# A helical minibinder against a glycoside hydrolase family 97 domain

The starting design was a 63-residue minibinder that laid its second and third helices across the strands and loops of a glycoside hydrolase family 97 C-terminal domain-containing protein from Bacteroidota.

Target sequence: MLYTKSKGNTYKTYKRHNRTNDGGTTRKTSDIFQLATAVLYQTPVQMFGIAPNNLTDVPAFEIDFMKHVPTTWNETVFIDGYPGKYCVLARRHKDQWYVVGVNAQKEAIKLNVNLPMWAGKDVKLYSDNKKSEPQFSKIKIRNSGSVNLTIQPNGGVIVTQ

Starting binder: MKSEYEEIGDRLIEKYKDAKSPDEFLILAGNEANPELKELGATEEEKDKANNEIRAAYEELKQ

Structure prediction before any mutation:
Amino acid sequence: MLYTKSKGNTYKTYKRHNRTNDGGTTRKTSDIFQLATAVLYQTPVQMFGIAPNNLTDVPAFEIDFMKHVPTTWNETVFIDGYPGKYCVLARRHKDQWYVVGVNAQKEAIKLNVNLPMWAGKDVKLYSDNKKSEPQFSKIKIRNSGSVNLTIQPNGGVIVTQ
Amino acid sequence: MKSEYEEIGDRLIEKYKDAKSPDEFLILAGNEANPELKELGATEEEKDKANNEIRAAYEELKQ
């Protein structure tokens, strides 16, 4: 049982360890990092190590993403990256674009990227907060196509329509 | 006499003229253009204009 303000995060830390469901403390990547790899590598089988009893601990928006993410792609566009540090790319299946980023660094990276296929439009954003907890929101892309993305350490980002 | 903005646009159109689609072109060109335009002091409105001009020139090239 966890306690105190100085230790108040321990209950959430325990939940965060369970939420990663990755076989314990050796895996450092966030849920959103792992979802992003479904677009990067087309290999979603190992993303969560999902068991039936763990499905109730996975946010509904993550399950929804997994149900709809394509397994084949018509186009791939590299946006930004540096080997061993981070990568951002876009992939298209039919008329649906997925923009994903992952960050393997020890510090958050803040990027200004241009997503002109969505200029002036509302899009879905999957991201990590500073505690590596998955978040979902809808954001509007500027008319220039410009958007600021923050990718947490060992975290990911997904932008889609 | 070309401005610095026009030189950026001309270079990026030539660099990415063989893109597989207009969206691929715009993603590649825009992600290279915006940092360079920012370095020149471009406002968000000036970046919008420059990117629209690059798109228009590319689409004319492909006709």

On binder helix 2, Ile27 nestled among the target's Val77, Ile79, Trp97, Pro116 and Met117. Its neighbours Leu26 and Leu28 rested on target Pro116 and Val77, respectively, and binder Asn31 hydrogen-bonded to the backbone of target Asn114. On helix 3, Glu44 formed a salt bridge with target Arg142, and Asp48 hydrogen-bonded to target Ser144.

All structures and outcomes here came from computed predictions, not from measurements. Each trial made one or more swaps in the best binder so far, called the parent.

## Helix 2 and the hydrophobic patch

Trial 1 made the swap Leu26Arg, replacing the leucine that lay against target Pro116. Following this swap, the binder was predicted to bind more strongly, and it became the parent. Arg26 still leaned on the proline, while binder Asp23 lost a hydrogen bond to target Trp97. Arginine's long stem may have preserved the packing while its charged tip favoured water, but the contacts did not explain the gain.

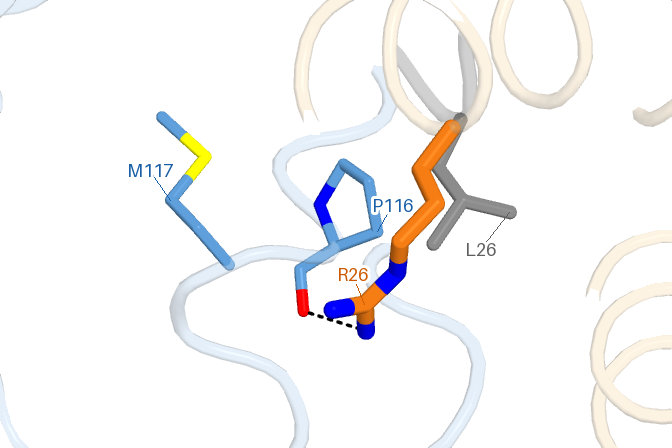
Leu26Arg beside target Pro116 and Met117, with the old side chain gray, the new one orange and target residues blue. Throughout, dashed lines are the polar contacts of just the one model drawn; the text goes by what most predictions agree on, which may be fewer bonds.

Trial 2 combined Lys20Leu and Ile27Ser. Lys20 had grazed target Thr76, whereas Ile27 had occupied the hydrophobic patch. Against the parent, the variant was modelled as binding far more weakly, and it had no reliable pose. A small polar serine would cover that patch poorly, though the two swaps were not separated.

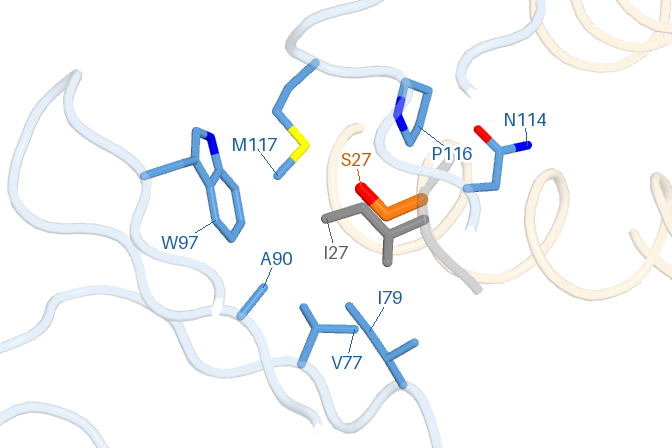
Ile27Ser laid onto the parent's pose, near target Val77, Ile79, Trp97, Pro116 and Met117.

Trial 3 introduced Arg26Asp alone, at the contact with target Pro116. Predicted binding after the swap was much weaker, and the binder could not be placed with confidence. Aspartate probably lacked the nonpolar length that both leucine and arginine had offered the proline ring.

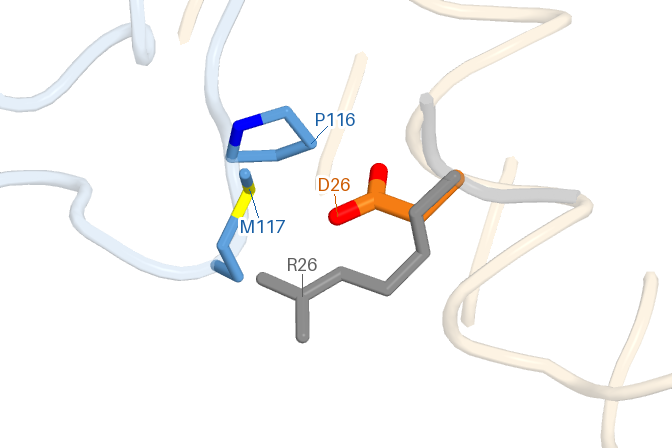
Arg26Asp laid onto the parent's pose, beside target Pro116 and Met117.

## Both helices and the polar rim

Trial 4 paired Ile27Asn, in the hydrophobic patch, with Glu44Arg, at the salt bridge to target Arg142. The sequence containing both was expected to bind far more loosely. No dependable pose emerged. Either swap could have been responsible, since one brought an amide to a nonpolar surface and the other would have set two positive charges together.

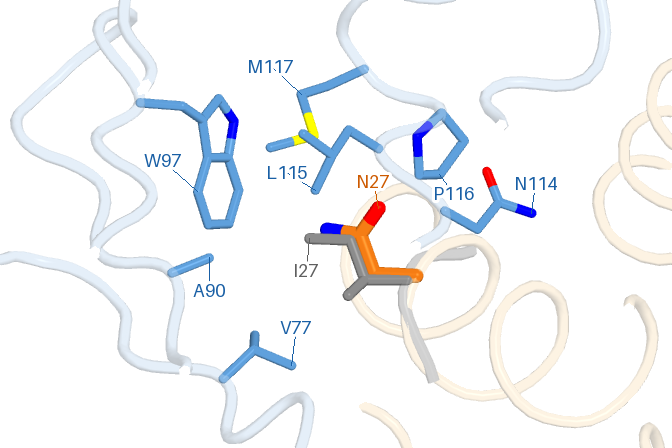
Ile27Asn laid onto the parent's pose, near target Val77, Trp97, Pro116 and Met117.

Trial 5 brought together Arg26Asp, Glu44Asp and Asn51Met. Arg26 had rested on target Pro116, Glu44 had paired with target Arg142, and Asn51 had brushed target Asn114 and Ser144. Following these swaps, the binder was computed to bind much more weakly, with its position unresolved. Arg26Asp had caused a large loss by itself, so this said little about the other two.

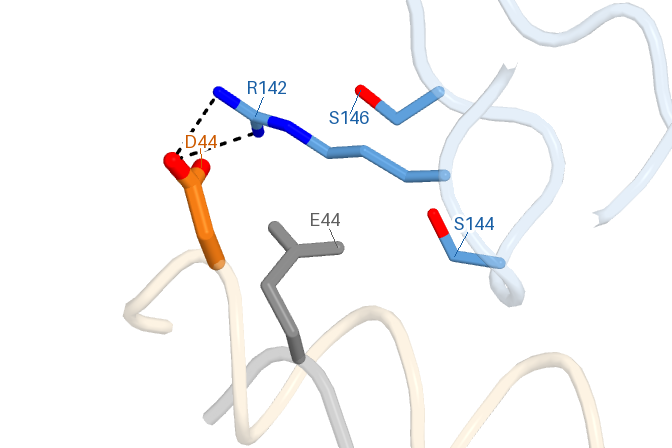
Glu44Asp with target Arg142, Ser144 and Ser146.

Trial 6 made Asn34Asp, at a residue only lightly touching target Asn114 and Ser146. Compared with the parent, the variant was a far weaker binder in the prediction and yielded no trustworthy pose. Such faint contacts did not explain the loss. Because the swap nearly preserved shape, the added charge or the missing hydrogen-bond donor was a plausible cause.

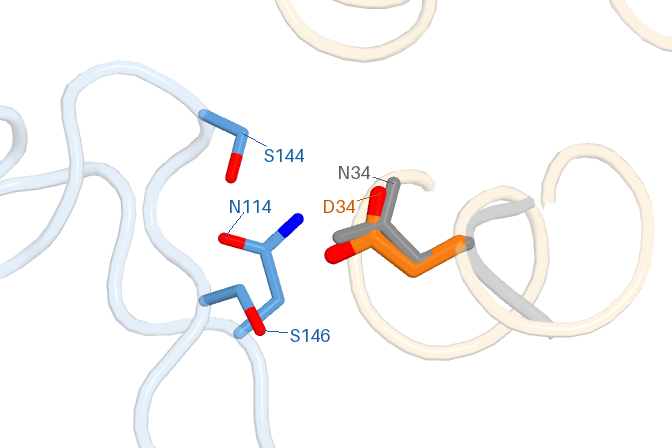
Asn34Asp laid onto the parent's pose, near target Asn114, Ser144 and Ser146.

Trial 7 combined Asp23Ser and Asn51Met. Asp23 had lain against target Trp97, and Asn51 had skimmed target Asn114 and Ser144. Modelled binding after the pair was much stronger, and both swaps were carried forward. Ser23 kept the tryptophan contact, and Met51 settled onto both residues that asparagine had skimmed. Binder Arg55 also reached target Pro116 and hydrogen-bonded to the backbone of target Asn143. Methionine's reach may have helped, as may removing a negative charge near target Glu75, but neither swap was isolated.

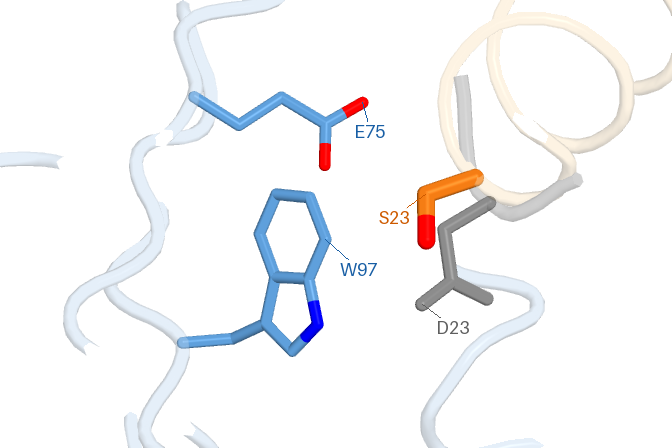
Asp23Ser beside target Glu75 and Trp97.

## Around the target's Ser144 loop and Asn114 strand

Trial 8 made Lys38Ile, Lys47Ile and Asp48Val. Lys38 had no lasting target contact, and Lys47 had grazed target Ser144. Asp48 had pressed against target Asn143 and Ser144, hydrogen-bonding to the latter's backbone. The sequence containing these swaps was predicted to bind with about unchanged tightness, so the parent stayed.

Ile38 remained free of the target, Ile47 met target Ser144, and Val48 kept the packing without the hydrogen bond. Binder Glu44 gained hydrogen bonds to that loop, but binder Met51 and Arg55 lost their packing. The gains and losses may have cancelled.

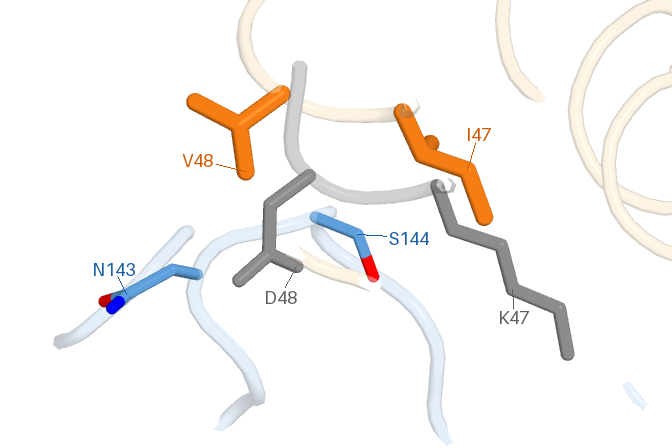
Asp48Val and Lys47Ile with target Asn143 and Ser144.

Trial 9 repeated Lys38Ile and Asp48Val alongside Gly30Ser, at a glycine that had scarcely reached target Asn114. Following these swaps, the binder was expected to bind more strongly, and all three entered the parent.

Ser30 fitted against target Asn114 and Pro116, Ile38 now met target Asn112, and Val48 lay on target Asn143 and Ser144. Binder Arg26 gained a hydrogen bond to the backbone of target Pro116, while binder Glu44 traded its salt bridge for hydrogen bonds to target Ser144. Binder Met51 eased off target Asn114, and Arg55 off target Pro116. Filling the space beside the glycine plausibly helped, although this trial also differed from the preceding one in keeping Lys47.

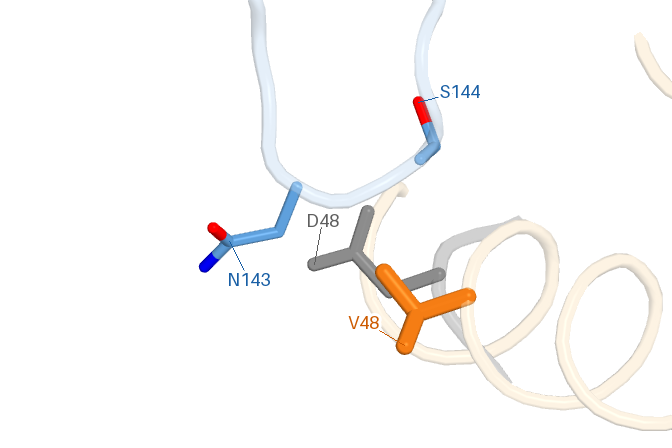
Asp48Val with target Asn143 and Ser144.

Trial 10 paired Lys47Ile with Leu61Lys. Lys47 had sat near the like charge of target Arg142, and Leu61 had made no regular contact with the target. Set against the parent, the variant had far weaker computed binding and no secure pose. Ile47 had been tolerated in trial 8, among different neighbours, so suspicion fell tentatively on Leu61Lys, which might have disturbed the binder's own fold.

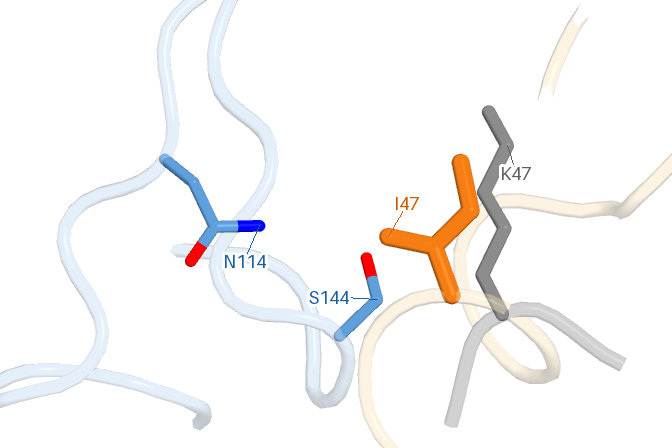
Lys47Ile laid onto the parent's pose, near target Asn114 and Ser144.

Trial 11 combined Glu24Leu, Arg26Lys and Lys47Gly. Glu24 had touched target Val77, Arg26 had held target Pro116 by packing and a backbone hydrogen bond, and Lys47 had lain near target Arg142. Predicted binding after these swaps was much weaker, and the placement was uncertain. Lysine may not have reproduced arginine's hydrogen bonding, and glycine may have loosened helix 3, but no single swap could be blamed.

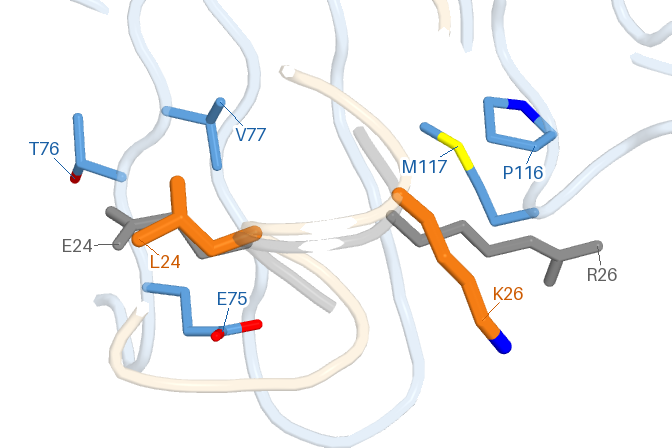
Glu24Leu and Arg26Lys with target Glu75, Thr76, Val77, Pro116 and Met117.

## The margins of the contact surface

Trial 12 made Met1Gly at the binder's first residue, which had no persistent target contact. The sequence containing it was modelled as binding far more loosely. Gly1 made no such contact either, and the interface offered no explanation.

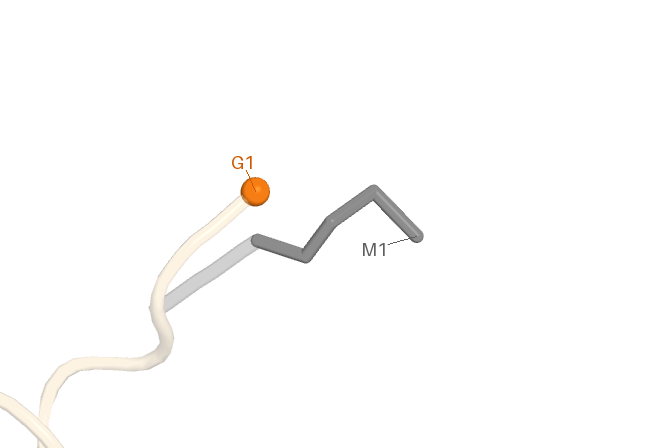
Met1Gly, with no target residue close enough to draw.

Trial 13 introduced Leu37Ala, at a helix 2 residue that also lacked a regular partner on the target. Following the swap, the binder was predicted to bind much more weakly. Ala37 gained no partner, yet on helix 3, Glu44 and Lys47 drew away from target Arg142, and Val48 from target Ser144. The leucine may have braced the helices in their binding arrangement.

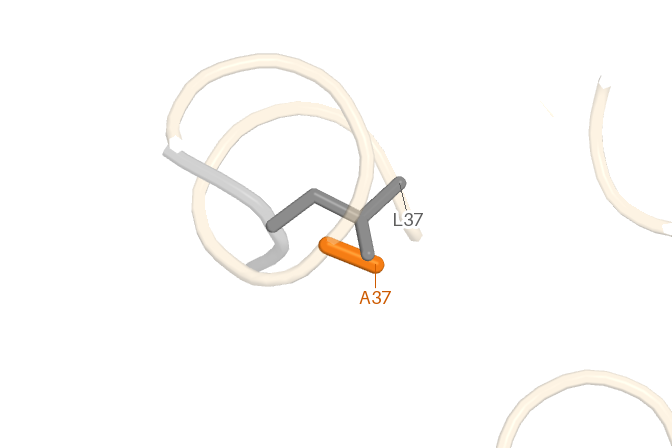
Leu37Ala, with no target residue near enough to appear.

## Across the binding face

Trial 14 made Ser30Tyr, where serine had lain against target Asn114 and Pro116. Variant and parent were computed to bind about equally, and the parent was kept. Tyr30 touched the same residues, and the backbone of binder Glu24 gained a hydrogen bond to target Glu75. The site seemed open enough to accept a ring without rewarding its bulk.

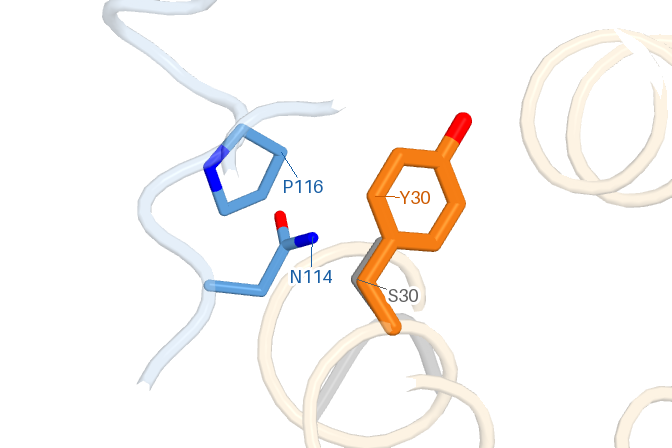
Ser30Tyr beside target Asn114 and Pro116.

Trial 15 joined Ile27Phe, Val48Ile and Met51Thr. Ile27 had filled the hydrophobic patch, Val48 had rested on target Asn143 and Ser144, and Met51 by now only brushed target Asn114 and Ser144. Expected binding after the swaps was far weaker, with no convincing pose. Phenylalanine may have been too bulky for the patch despite being nonpolar, although the helix 3 swaps could also have contributed.

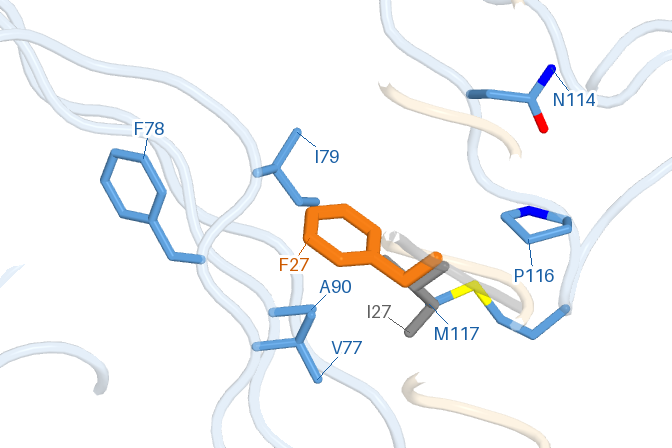
Ile27Phe laid onto the parent's pose, near target Val77, Ile79, Pro116 and Met117.

Trial 16 combined Met1Gly with Glu32Arg, at positions that had not consistently touched the target. The sequence containing them was predicted to bind more loosely. Neither new residue engaged the target, though the backbone of binder Glu24 gained a hydrogen bond to target Glu75. The loss was milder than with Met1Gly alone, so Arg32 may have compensated in part, for reasons the contacts left unclear.

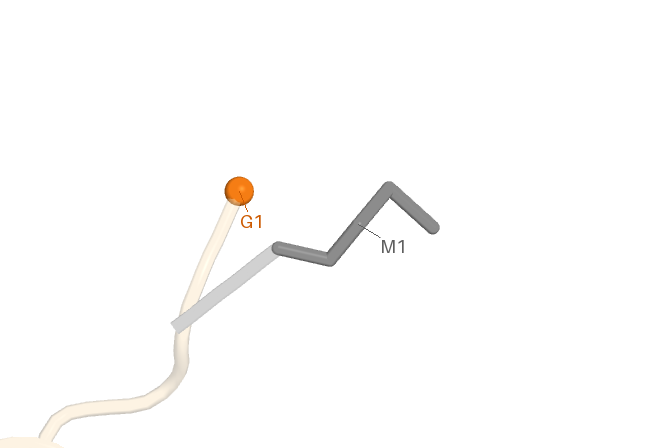
Met1Gly with the parent laid onto the variant's pose and no target residue close enough to draw.

Trial 17 made Lys20Arg, Arg26Tyr and Glu44Asp. Lys20 had no stable target partner, and Arg26 had both touched and hydrogen-bonded to target Pro116. Glu44 had lain along target Arg142 and Ser144, hydrogen-bonding to the serine's side chain and backbone. Following these swaps, the binder was modelled as binding much more weakly.

Arg20 gained a hydrogen bond to the backbone of target Thr76. Tyr26 kept the proline packing without the hydrogen bond, and Asp44 lost its packing and backbone bond at target Ser144 while keeping the side-chain bond. Binder Ser30 also left target Pro116, and Lys47 moved from target Arg142. The lost backbone bonds may have outweighed the new one.

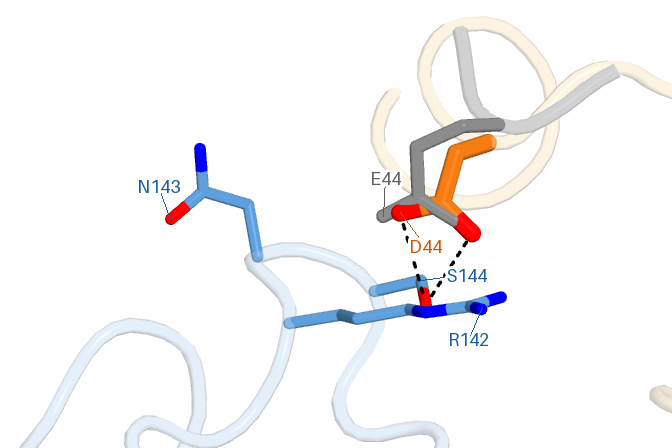
Glu44Asp with target Arg142, Asn143 and Ser144.

Trial 18 combined Ile27Val in the hydrophobic patch, Glu44Trp at the contact with target Arg142 and Ser144, and Met51Tyr at the light contact with target Asn114 and Ser144. Relative to the parent, the variant had far weaker predicted binding and could not be positioned reliably. Valine may have underfilled the patch, or the aromatic rings may have crowded the polar loop.

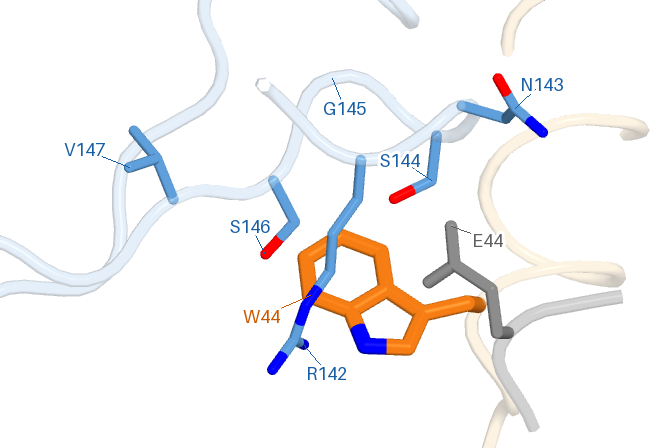
Glu44Trp laid onto the parent's pose, near target Arg142, Asn143, Ser144 and Ser146.

Trial 19 placed Ile27Val in the same patch, together with Asn31Gln and Val48Gly. Asn31 had touched target Asn114 and bonded to its backbone, and Val48 had covered target Asn143 and Ser144. Computed binding after these swaps was much weaker, and no pose was well supported. Valine and glycine would both supply less packing, and the longer glutamine might misplace the amide, but their shares in the loss remained unknown.

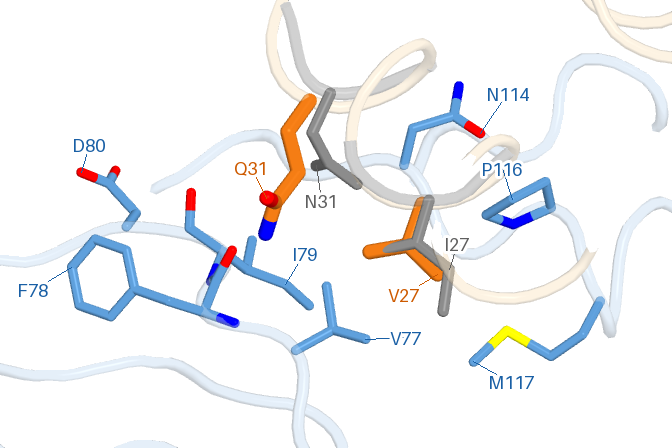
Ile27Val and Asn31Gln laid onto the parent's pose, near target Val77, Ile79, Asn114, Pro116 and Met117.

## The whole interface

The best design came from trial 9 and carried Asp23Ser, Leu26Arg, Gly30Ser, Lys38Ile, Asp48Val and Asn51Met. It was predicted to bind far more strongly than the starting design, and its interface was modelled with confidence.

Final binder: MKSEYEEIGDRLIEKYKDAKSPSEFRILASNEANPELIELGATEEEKVKAMNEIRAAYEELKQ

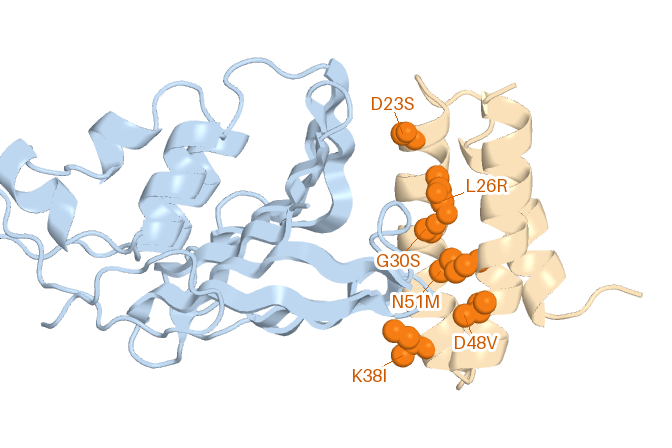
The final complex, with the target pale blue, the binder pale orange and the side chains that differ from the start as orange spheres.

On helix 2, the predictions favoured isoleucine at binder position 27, seated among target Val77, Ile79, Trp97, Pro116 and Met117. Smaller, polar and aromatic replacements all fared badly, though always alongside other swaps. Position 26 did best with arginine against target Pro116, and position 30 accepted serine or tyrosine. Asparagine was favoured at 31 and, on more direct evidence, at 34, which in the final model hydrogen-bonded to target Asn112 and rested on target Asn114.

On helix 3, the predictions favoured a glutamate at 44, long enough to bond to both the backbone and side chain of target Ser144, with a compact valine at 48. That valine, like binder Ser23, Ile38 and Met51, was supported only as part of a combination. The changes to avoid were aspartate at 26 or 34, reshaping Ile27, and trimming Leu37 or Met1, which mattered to predicted binding despite having no lasting contact with the target.